# Fitting a minibinder against adenylate kinase

A lysine sits at the end of a glycine-rich loop in adenylate kinase, where the enzyme cradles the phosphates of ATP. Here the enzyme from Anaeromyxobacter dehalogenans is the target of a helical, 89-residue minibinder. Every structure and outcome below is computed, and nothing has been measured.

Target sequence: MILILLGPPGAGKGTQAKLLSSELGIPHISTGDMFRDHKARGTEIGKQVQAIMDAGGLVTDDITNAMVKERLSRPDVAPGFILDGYPRTVVQAEYLDGLLRSLGRSIDRALSYEVPEELVVERISGRRSCPRCGAVYHVSQNPPHRAGFCDRDDAALVQREDDKPENVRKRMQEYGTKTEPLKRYYRDRGELSDVEGVGTPEGILAVTKKVLGR

Starting binder: MKRKLNAFEKVIENFSEFLNAEARRVGLNPEEAERLKRVFFKYYQADDVRGFVRALQEEFGYTEKQAWWFVYDAPERLEELVDKYFFEQ

Structure prediction before any mutation:
């Protein structure tokens, strides 16, 4: 089974990818892990990424596609795999389709984790940290003993700028705008399925398995 | 002269600091903090989320809610770092 995971920031996509990977017995392939692997192995691709980053540049579609091609050449993907964080663009999606066809394969599903904006805002904007010791909390999911204060040193907890509700909403809006062509690509091919990303991690996994006929 | 960190090093350092920050929240001593990191890499990096949740509760005193929040939040923070240093602007 070959799966693509899509979801906005805060959807819990990464945790679902790992749960699903374990459940189906197929590798979870993330762009972050691919970058780290190439760096650790000292590959030519990893050196190219390093050179680009050292020059202040950003990773291109060509580099990302090359990493995916190398990753999919490994024997562990034979039973299937889960792609997380790739494709990110229609150009990458078209490359992936061509690559899979050359291997006699195709994706089974693109899963779009759908989460209400307000739930994502609550999850991210509830983050707190201690400016003195660095300890991390969440106002509802992992609160300190005394609201607003660090358990270790009683310093007033702070919210990071990136976690403020207005910035979380902005990132979600940008995600929606950027991902719509990609969702349309998979929808037009009959490959897109929505997954309701509300509930416990195990509950969301159960919904995902039902969508996949498992 | 201090060496400028590349994007790989920035992601790794920031994520390591997140793990250190979690260890500080729990009140772990340095040996326990290193063990938490090893348990993270043993279970979570191997896609064994349930094993990690169990280890957090049994070895580090997490409630089930705290353990599941951590396994939700960690990959979200890692994805934020990767997006920031590798793909944004």
């Amino acid at each position: 089974m070959i799966l693509i995971l899509l979801g906005p920031p805060g959807a819990g996509k990464g945790t679902q990818a790992k749960l699903l990977s374990s459940e189906l017995g197929i590798p979870h392939i993330s762009t972050g892990d691919m970058f780290r692997d190439h760096k650790a192995r000292g590959t030519e691709i990893g050196k190219q990424v390093q050179a680009i980053m050292d020059a202040g540049g950003l990773v291109t579609d060509d580099i990302t596609n090359a990493m995916v091609k190398e990753r999919l050449s490994r024997p562990d993907v034979a039973p299937g795999f889960i792609l997380d964080g790739y494709p990110r663009t229609v150009v990458q999606a078209e490359y992936l389709d061509g690559l899979l066809r050359s291997l006699g394969r195709s994706i089974d599903r693109a899963l779009s984790y759908e989460v209400p904006e307000e739930l994502v805002v609550e999850r991210i904007s509830g983050r707190r940290s201690c400016p003195r010791c660095g300890a991390v909390y969440h106002v509802s999911q992992n609160p300190p003993h005394r609201a607003g204060f660090c358990d270790r040193d009683d310093a007033a907890l702070v919210q990071r700028e990136d976690d403020k509700p207005e910035n979380v909403r902005k990132r979600m809006q940008e995600y929606g705008t950027k991902t719509e062509p990609l969702k349309r690509y998979y929808r037009d091919r009959g490959e897109l399925s929505d997954v309701e990303g509300v509930g416990t991690p195990e509950g969301i996994l159960a919904v995902t398995k039902k969508v996949l006929g498992r | 002269m201090k060496r400028k960190l590349n994007a790989f090093e920035k992601v790794i350092e920031n994520f390591s600091e997140f793990l250190n920050a979690e260890a500080r929240r729990v009140g772990l001593n340095p040996e326990e903090a290193e063990r938490l990191k090893r348990v993270f890499f043993k279970y979570y990096q191997a896609d064994d989320v349930r094993g990690f949740v169990r280890a957090l509760q049994e070895e580090f005193g997490y409630t089930e809610k705290q353990a599941w929040w951590f396994v939700y939040d960690a990959p979200e923070r890692l994805e934020e770092l990767v997006d920031k240093y590798f793909f944004e602007q």

Each mutant is built on the best design so far, the parent sequence, and compared with it.

## Helix 1 and the binder's tail

What do F8E/A21Y/Q89Y do together? The mutant ranks far worse and is set aside. In helix 1, binder Phe8 lies against target Phe35, Lys39, Val49 and Gln50, whereas glutamate keeps only Lys39, through a salt bridge. The new tyrosines find partners, including target Val136 and Tyr175. Lost nonpolar packing at position 8 is a plausible cause, though that swap is not isolated.

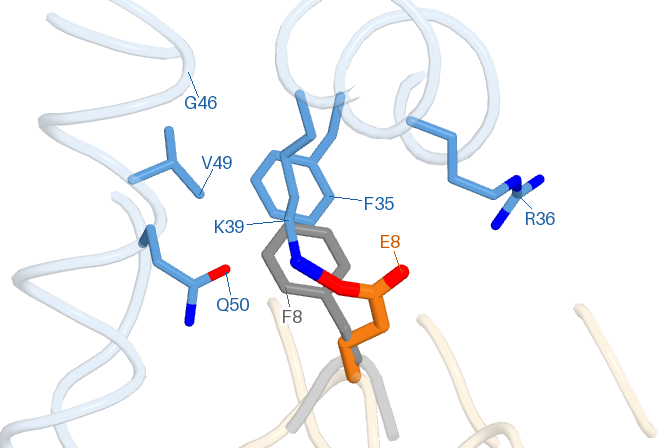
F8E beside target Phe35, Lys39 and Gln50, with the old side chain gray, the new one orange and target residues blue. Each close-up shows one of several predicted models, with close polar atoms joined by dashes; the description keeps to bonds found in a majority of the models.

How does the parent sequence respond to V49M/V82F/F87Y? Its rank hardly moves, so the swaps are not kept. Binder Met49 meets target Lys18 and Leu19, as valine does. In helix 4, Phe82 adds contact with target Thr31 and Gly32, while Tyr87 trades packing against target Phe35 and Val59 for a hydrogen bond to Thr64. Gains and losses may cancel.

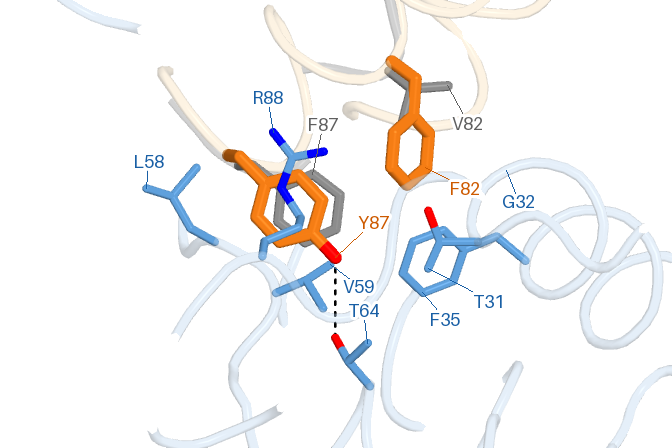
F87Y and V82F with target Thr31, Phe35, Val59 and Thr64.

## Around helix 2

Do A7P/K42R/D47G matter? Predicted binding is about the same, and the parent sequence stays. Binder Pro7 still touches target Met53, and position 42 has no stable partner either way. Glycine removes binder Asp47's salt bridge to target Lys18 and hydrogen bond to Ser21, which suggests these links are dispensable here.

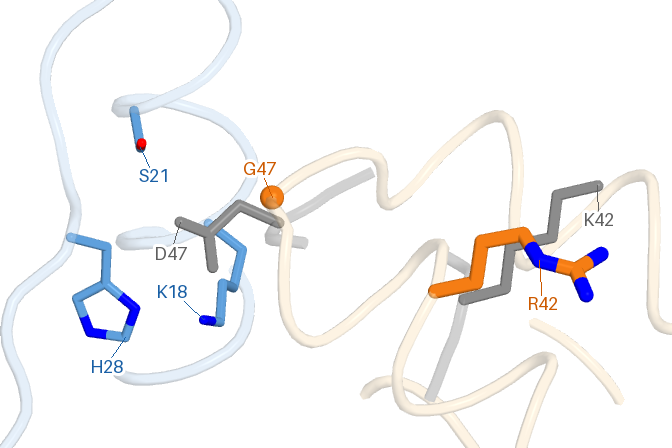
D47G and K42R with target Lys18, Ser21 and His28.

Where does F8Y/Q45F/R77N land? It ranks slightly higher and becomes the parent sequence. Binder Tyr8 preserves phenylalanine's contacts, and Phe45 in helix 2 settles against target Arg36. Asn77 removes a positive charge from beside target Arg127 and Arg160. Either the added packing or the reduced repulsion could explain the small gain.

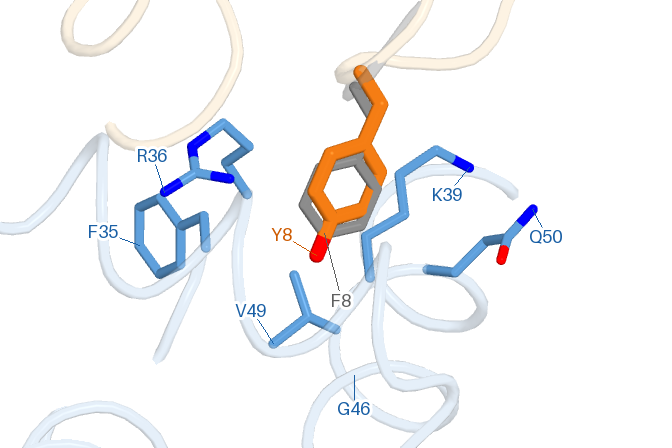
F8Y among target Phe35, Lys39, Val49 and Gln50.

## Helix 4 and the flanking loops

What happens with E79W/E80I/E88L? The mutant underperforms by a wide margin in silico and is dropped. Three binder acids become hydrophobic, including Glu79, which pairs with target Lys13 in the parent sequence. Losing negative charge beside a basic site may be costly, but the mutant's placement is too uncertain for contacts to explain the result.

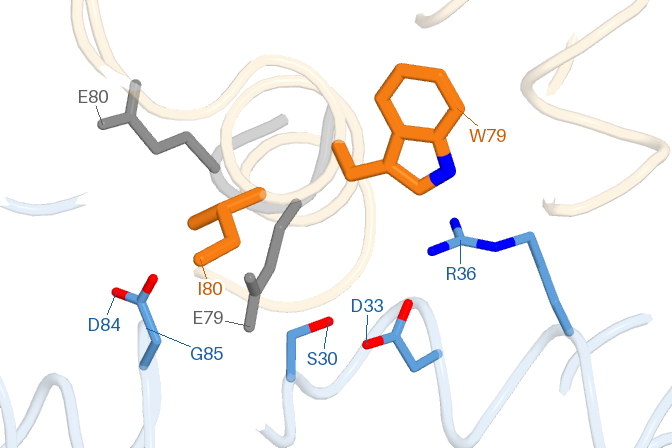
E80I and E79W, with the old binder overlaid on the new pose, near target Asp33, Arg36 and Asp84.

How does N6D/W68V/N77Q fare? It is predicted to weaken binding and is not kept. Binder Trp68 spans target Leu19, Pro201 and Glu202, but valine reaches only Pro201. Binder Asp6 gains a salt bridge to target Lys39, and Gln77 a hydrogen bond to target Arg160. These may not repay the loss of the broad ring, along with some of binder Tyr8's packing.

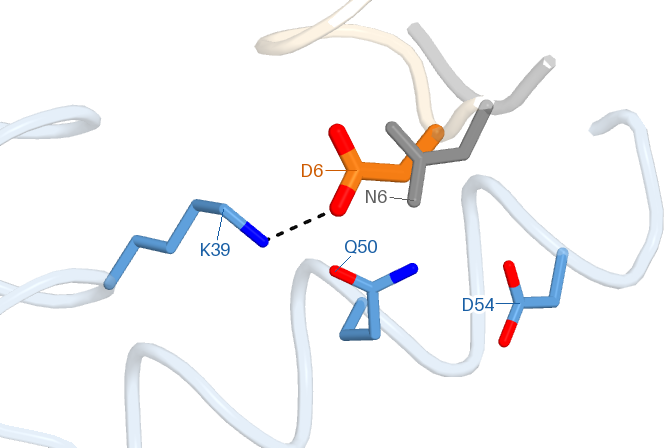
N6D with target Lys39, Gln50 and Asp54.

## The target's strand edge

What does A21G do alone? It ranks slightly better and is carried forward. Alanine in helix 1 rests against target Val136, whereas glycine forms a backbone-to-backbone hydrogen bond with it. Removing the methyl group probably lets the helix approach the strand more closely. The gain comes even though binder Tyr8 loses target Phe35, Val49 and Gln50.

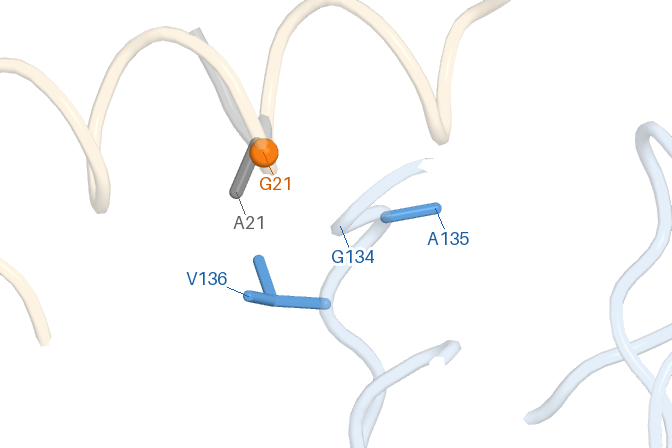
A21G beside target Gly134, Ala135 and Val136.

## The phosphate-binding loop and its adjoining helix

What comes of Y72V/P75V/E76D in helix 4? The trio is predicted to strengthen binding and joins the parent sequence. Binder Val72 meets target Thr15 in place of tyrosine's Gly10, Gly12 and Arg123, and Val75 rests on target Gly14. Asp76 keeps glutamate's hydrogen bond to the target's Gly12 backbone but loses the one to Gly10. Replacing proline may also steady the helix, though no single swap can be credited.

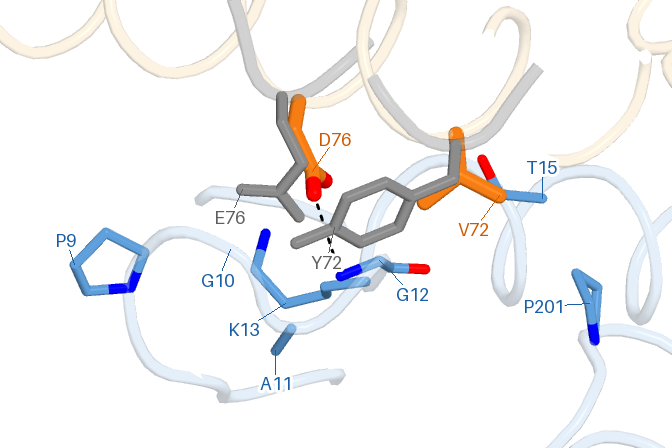
E76D and Y72V with target Gly10, Gly12, Lys13 and Thr15.

Does V49A shift the ranking? It comes out level and is not adopted. In helix 3, binder Val49 touches target Lys18 and Leu19, while alanine reaches only Leu19. The extra bulk apparently contributes little.

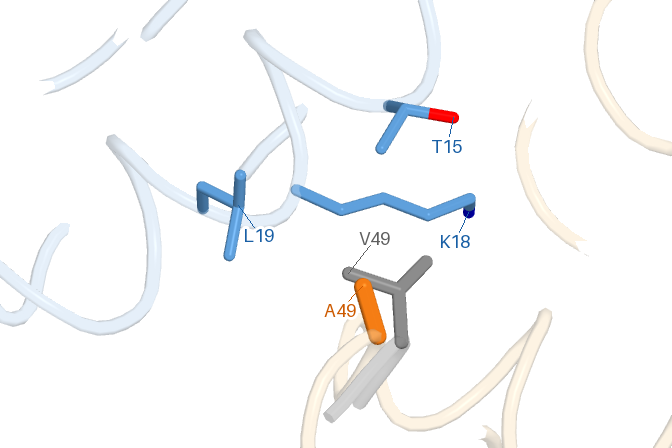
V49A next to target Thr15, Lys18 and Leu19.

What if D76E restores the longer acid? Predicted binding barely changes, so binder Asp76 stays. Glutamate again hydrogen bonds to the backbones of both target Gly10 and Gly12. Either carboxylate seems to suit a loop shaped for phosphate, which points to positions 72 and 75 as the likelier source of the earlier gain.

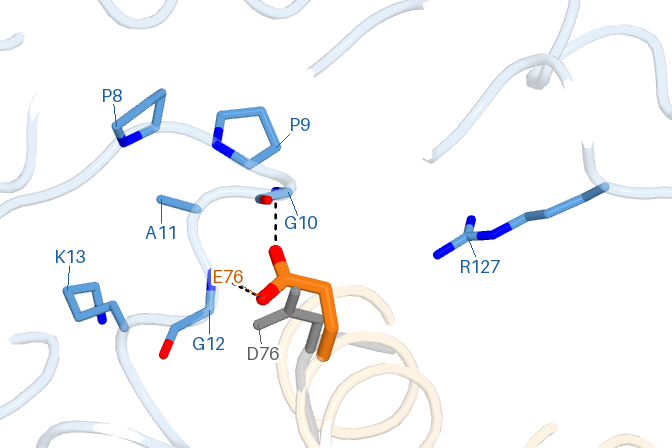
D76E with target Gly10, Gly12, Lys13 and Arg127.

## From the tail back along helix 4

What is the effect of E88M? The mutant ties with the parent sequence, which is retained. Binder Glu88 forms a salt bridge with target Arg88, while methionine only grazes target Leu58 and Glu174. Binder Asp83 also pairs with that arginine, perhaps making the tail's charge redundant.

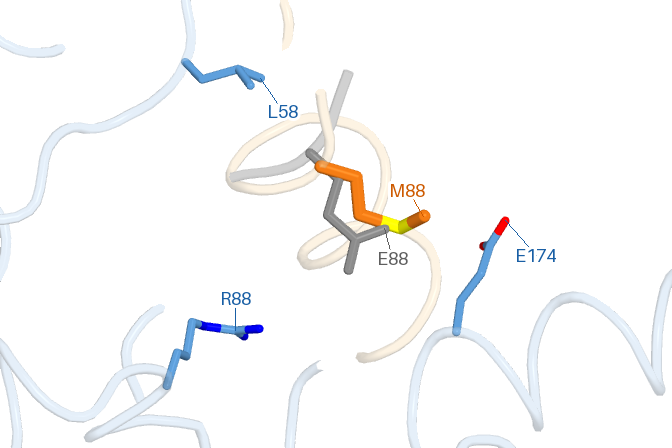
E88M with target Leu58, Arg88 and Glu174.

How does V49A/V75F/D83E compare? It ranks about the same and is passed over. Binder Ala49 again keeps only target Leu19, Phe75 lies against target Thr15 and Lys18 instead of Gly14, and Glu83 preserves the salt bridge to target Arg88. Position 75 seems to accommodate hydrophobic side chains of quite different sizes.

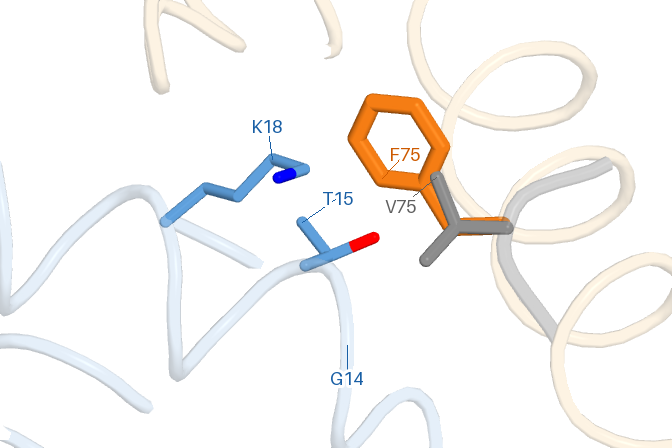
V75F beside target Gly14, Thr15 and Lys18.

What about Q66L/E79Y/F86L? There is no clear change in silico, and the parent sequence stands. Binder Leu66 gains contact with target Asn142. Tyr79 exchanges the salt bridge to target Lys13 for hydrogen bonds to His28 and Asp84, and no longer places an acid beside that aspartate. Binder Leu86 loses target Phe35 but keeps Met53 and Val59, including the backbone hydrogen bond to the latter. These trades appear roughly even.

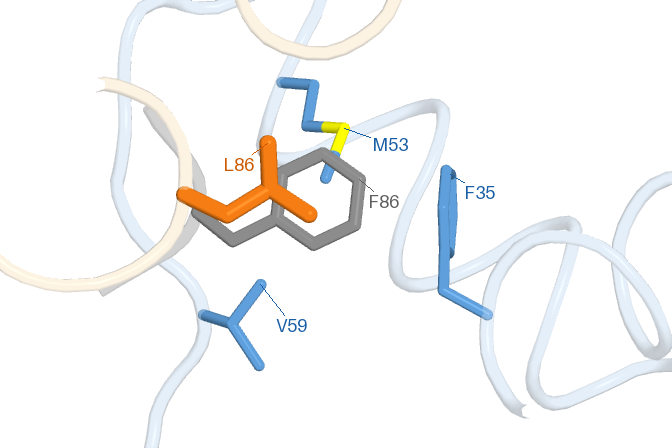
F86L with target Phe35, Met53 and Val59.

## The middle helices and their neighbors

Where does D47S/V72F/D83E rank? It sits alongside the parent sequence without replacing it. Binder Ser47 still touches target Lys18 but gives up the salt bridge, plus hydrogen bonds to target Ser22 and His28. Phe72 recovers the earlier tyrosine's packing against target Gly10, Gly12 and Arg123, and Glu83 holds target Arg88. Again, the acid at position 47 looks optional.

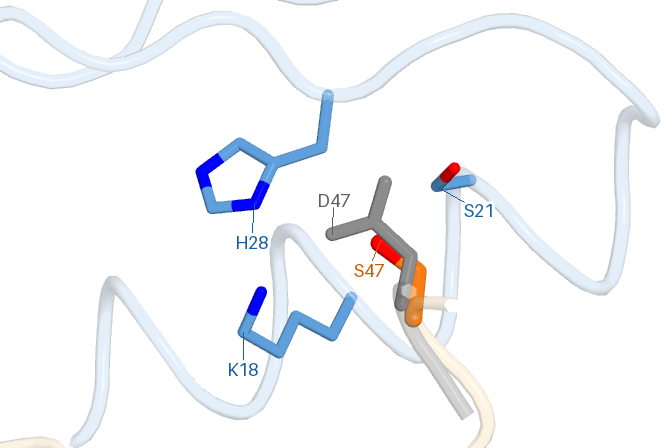
D47S with target Lys18, Ser21 and His28.

What follows from Y44R/R50I/W69Q? These swaps are predicted to diminish binding and are discarded. Binder Arg44 pairs with target Asp33 but brings positive charge to Lys18, where tyrosine is neutral. Ile50 forfeits arginine's salt bridges to target Glu23 and Glu202. Gln69 hydrogen bonds to target Gln141 but lacks tryptophan's reach to Arg123 and His138. Any of the three could contribute.

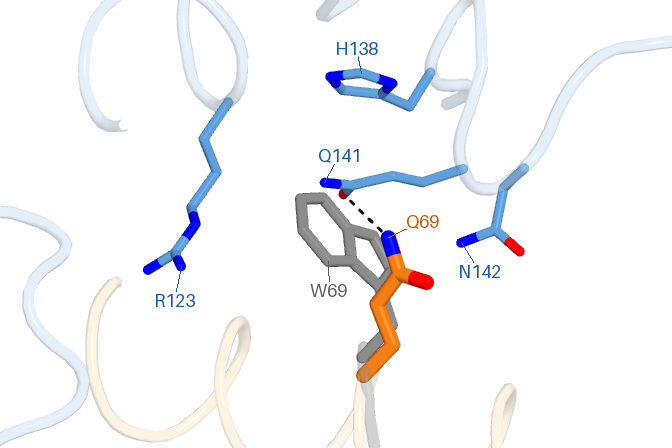
W69Q among target Arg123, His138, Gln141 and Asn142.

## Helix 4 near target Phe35

Do E79Q/V82W/E88Y make a difference? The ranking is essentially unchanged, and so is the parent sequence. Binder Gln79 hydrogen bonds to target Asp84, Trp82 covers target Gly32, Phe35 and Arg36 where valine makes little contact, and Tyr88 reaches target Lys178. These additions may just offset the lost salt bridges to target Lys13 and Arg88.

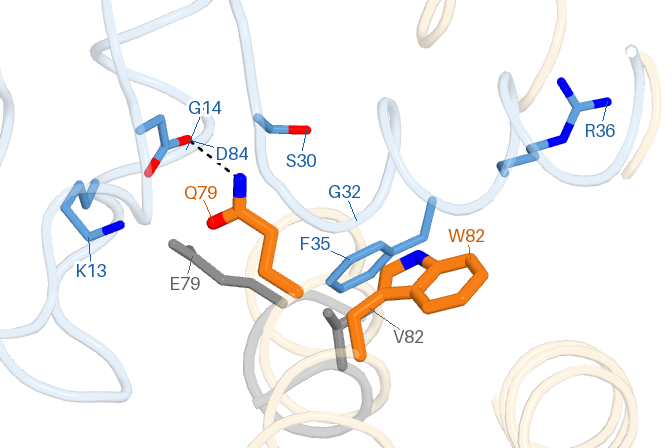
E79Q and V82W with target Lys13, Phe35, Arg36 and Asp84.

## The whole interface

The best design carries F8Y/A21G/Q45F/Y72V/P75V/E76D/R77N. It ranks far better than the start, and its interface is predicted with confidence.

Its sequence: MKRKLNAYEKVIENFSEFLNGEARRVGLNPEEAERLKRVFFKYYFADDVRGFVRALQEEFGYTEKQAWWFVVDAVDNLEELVDKYFFEQ

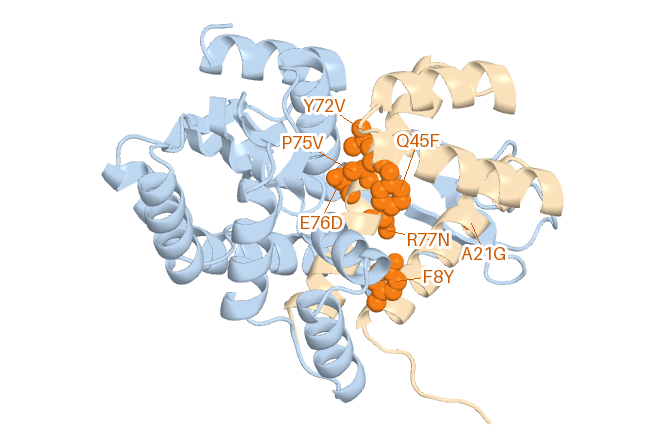
The final complex, with the target pale blue, the binder pale orange and side chains that differ from the start as orange spheres.

The predictions favor an acidic face on helix 4. Binder Asp73, Glu79 and Asp83 pair with target Arg127, Lys13 and Arg88 respectively, while either acid at position 76 meets the backbone of the phosphate-binding loop. Position 79 also accepts neutral hydrogen-bonding side chains, and valine or phenylalanine serves at 72 and 75.

Around that core, they favor glycine at binder position 21 against target Val136, the only gain isolated to one swap. Combined swaps suggest keeping aromatic rings at binder positions 8 and 45, tryptophans at 68 and 69, and Arg50 near the target's glutamates. Large, mostly nonpolar residues at 86 and 87 cover the patch around target Val59, while binder positions 47, 49, 82 and 88 are forgiving.

The changes to avoid, each seen only alongside others, are putting an acid at binder position 8, shrinking the tryptophans, placing arginine beside the target's basic residues, and replacing several acids at once with hydrophobic side chains.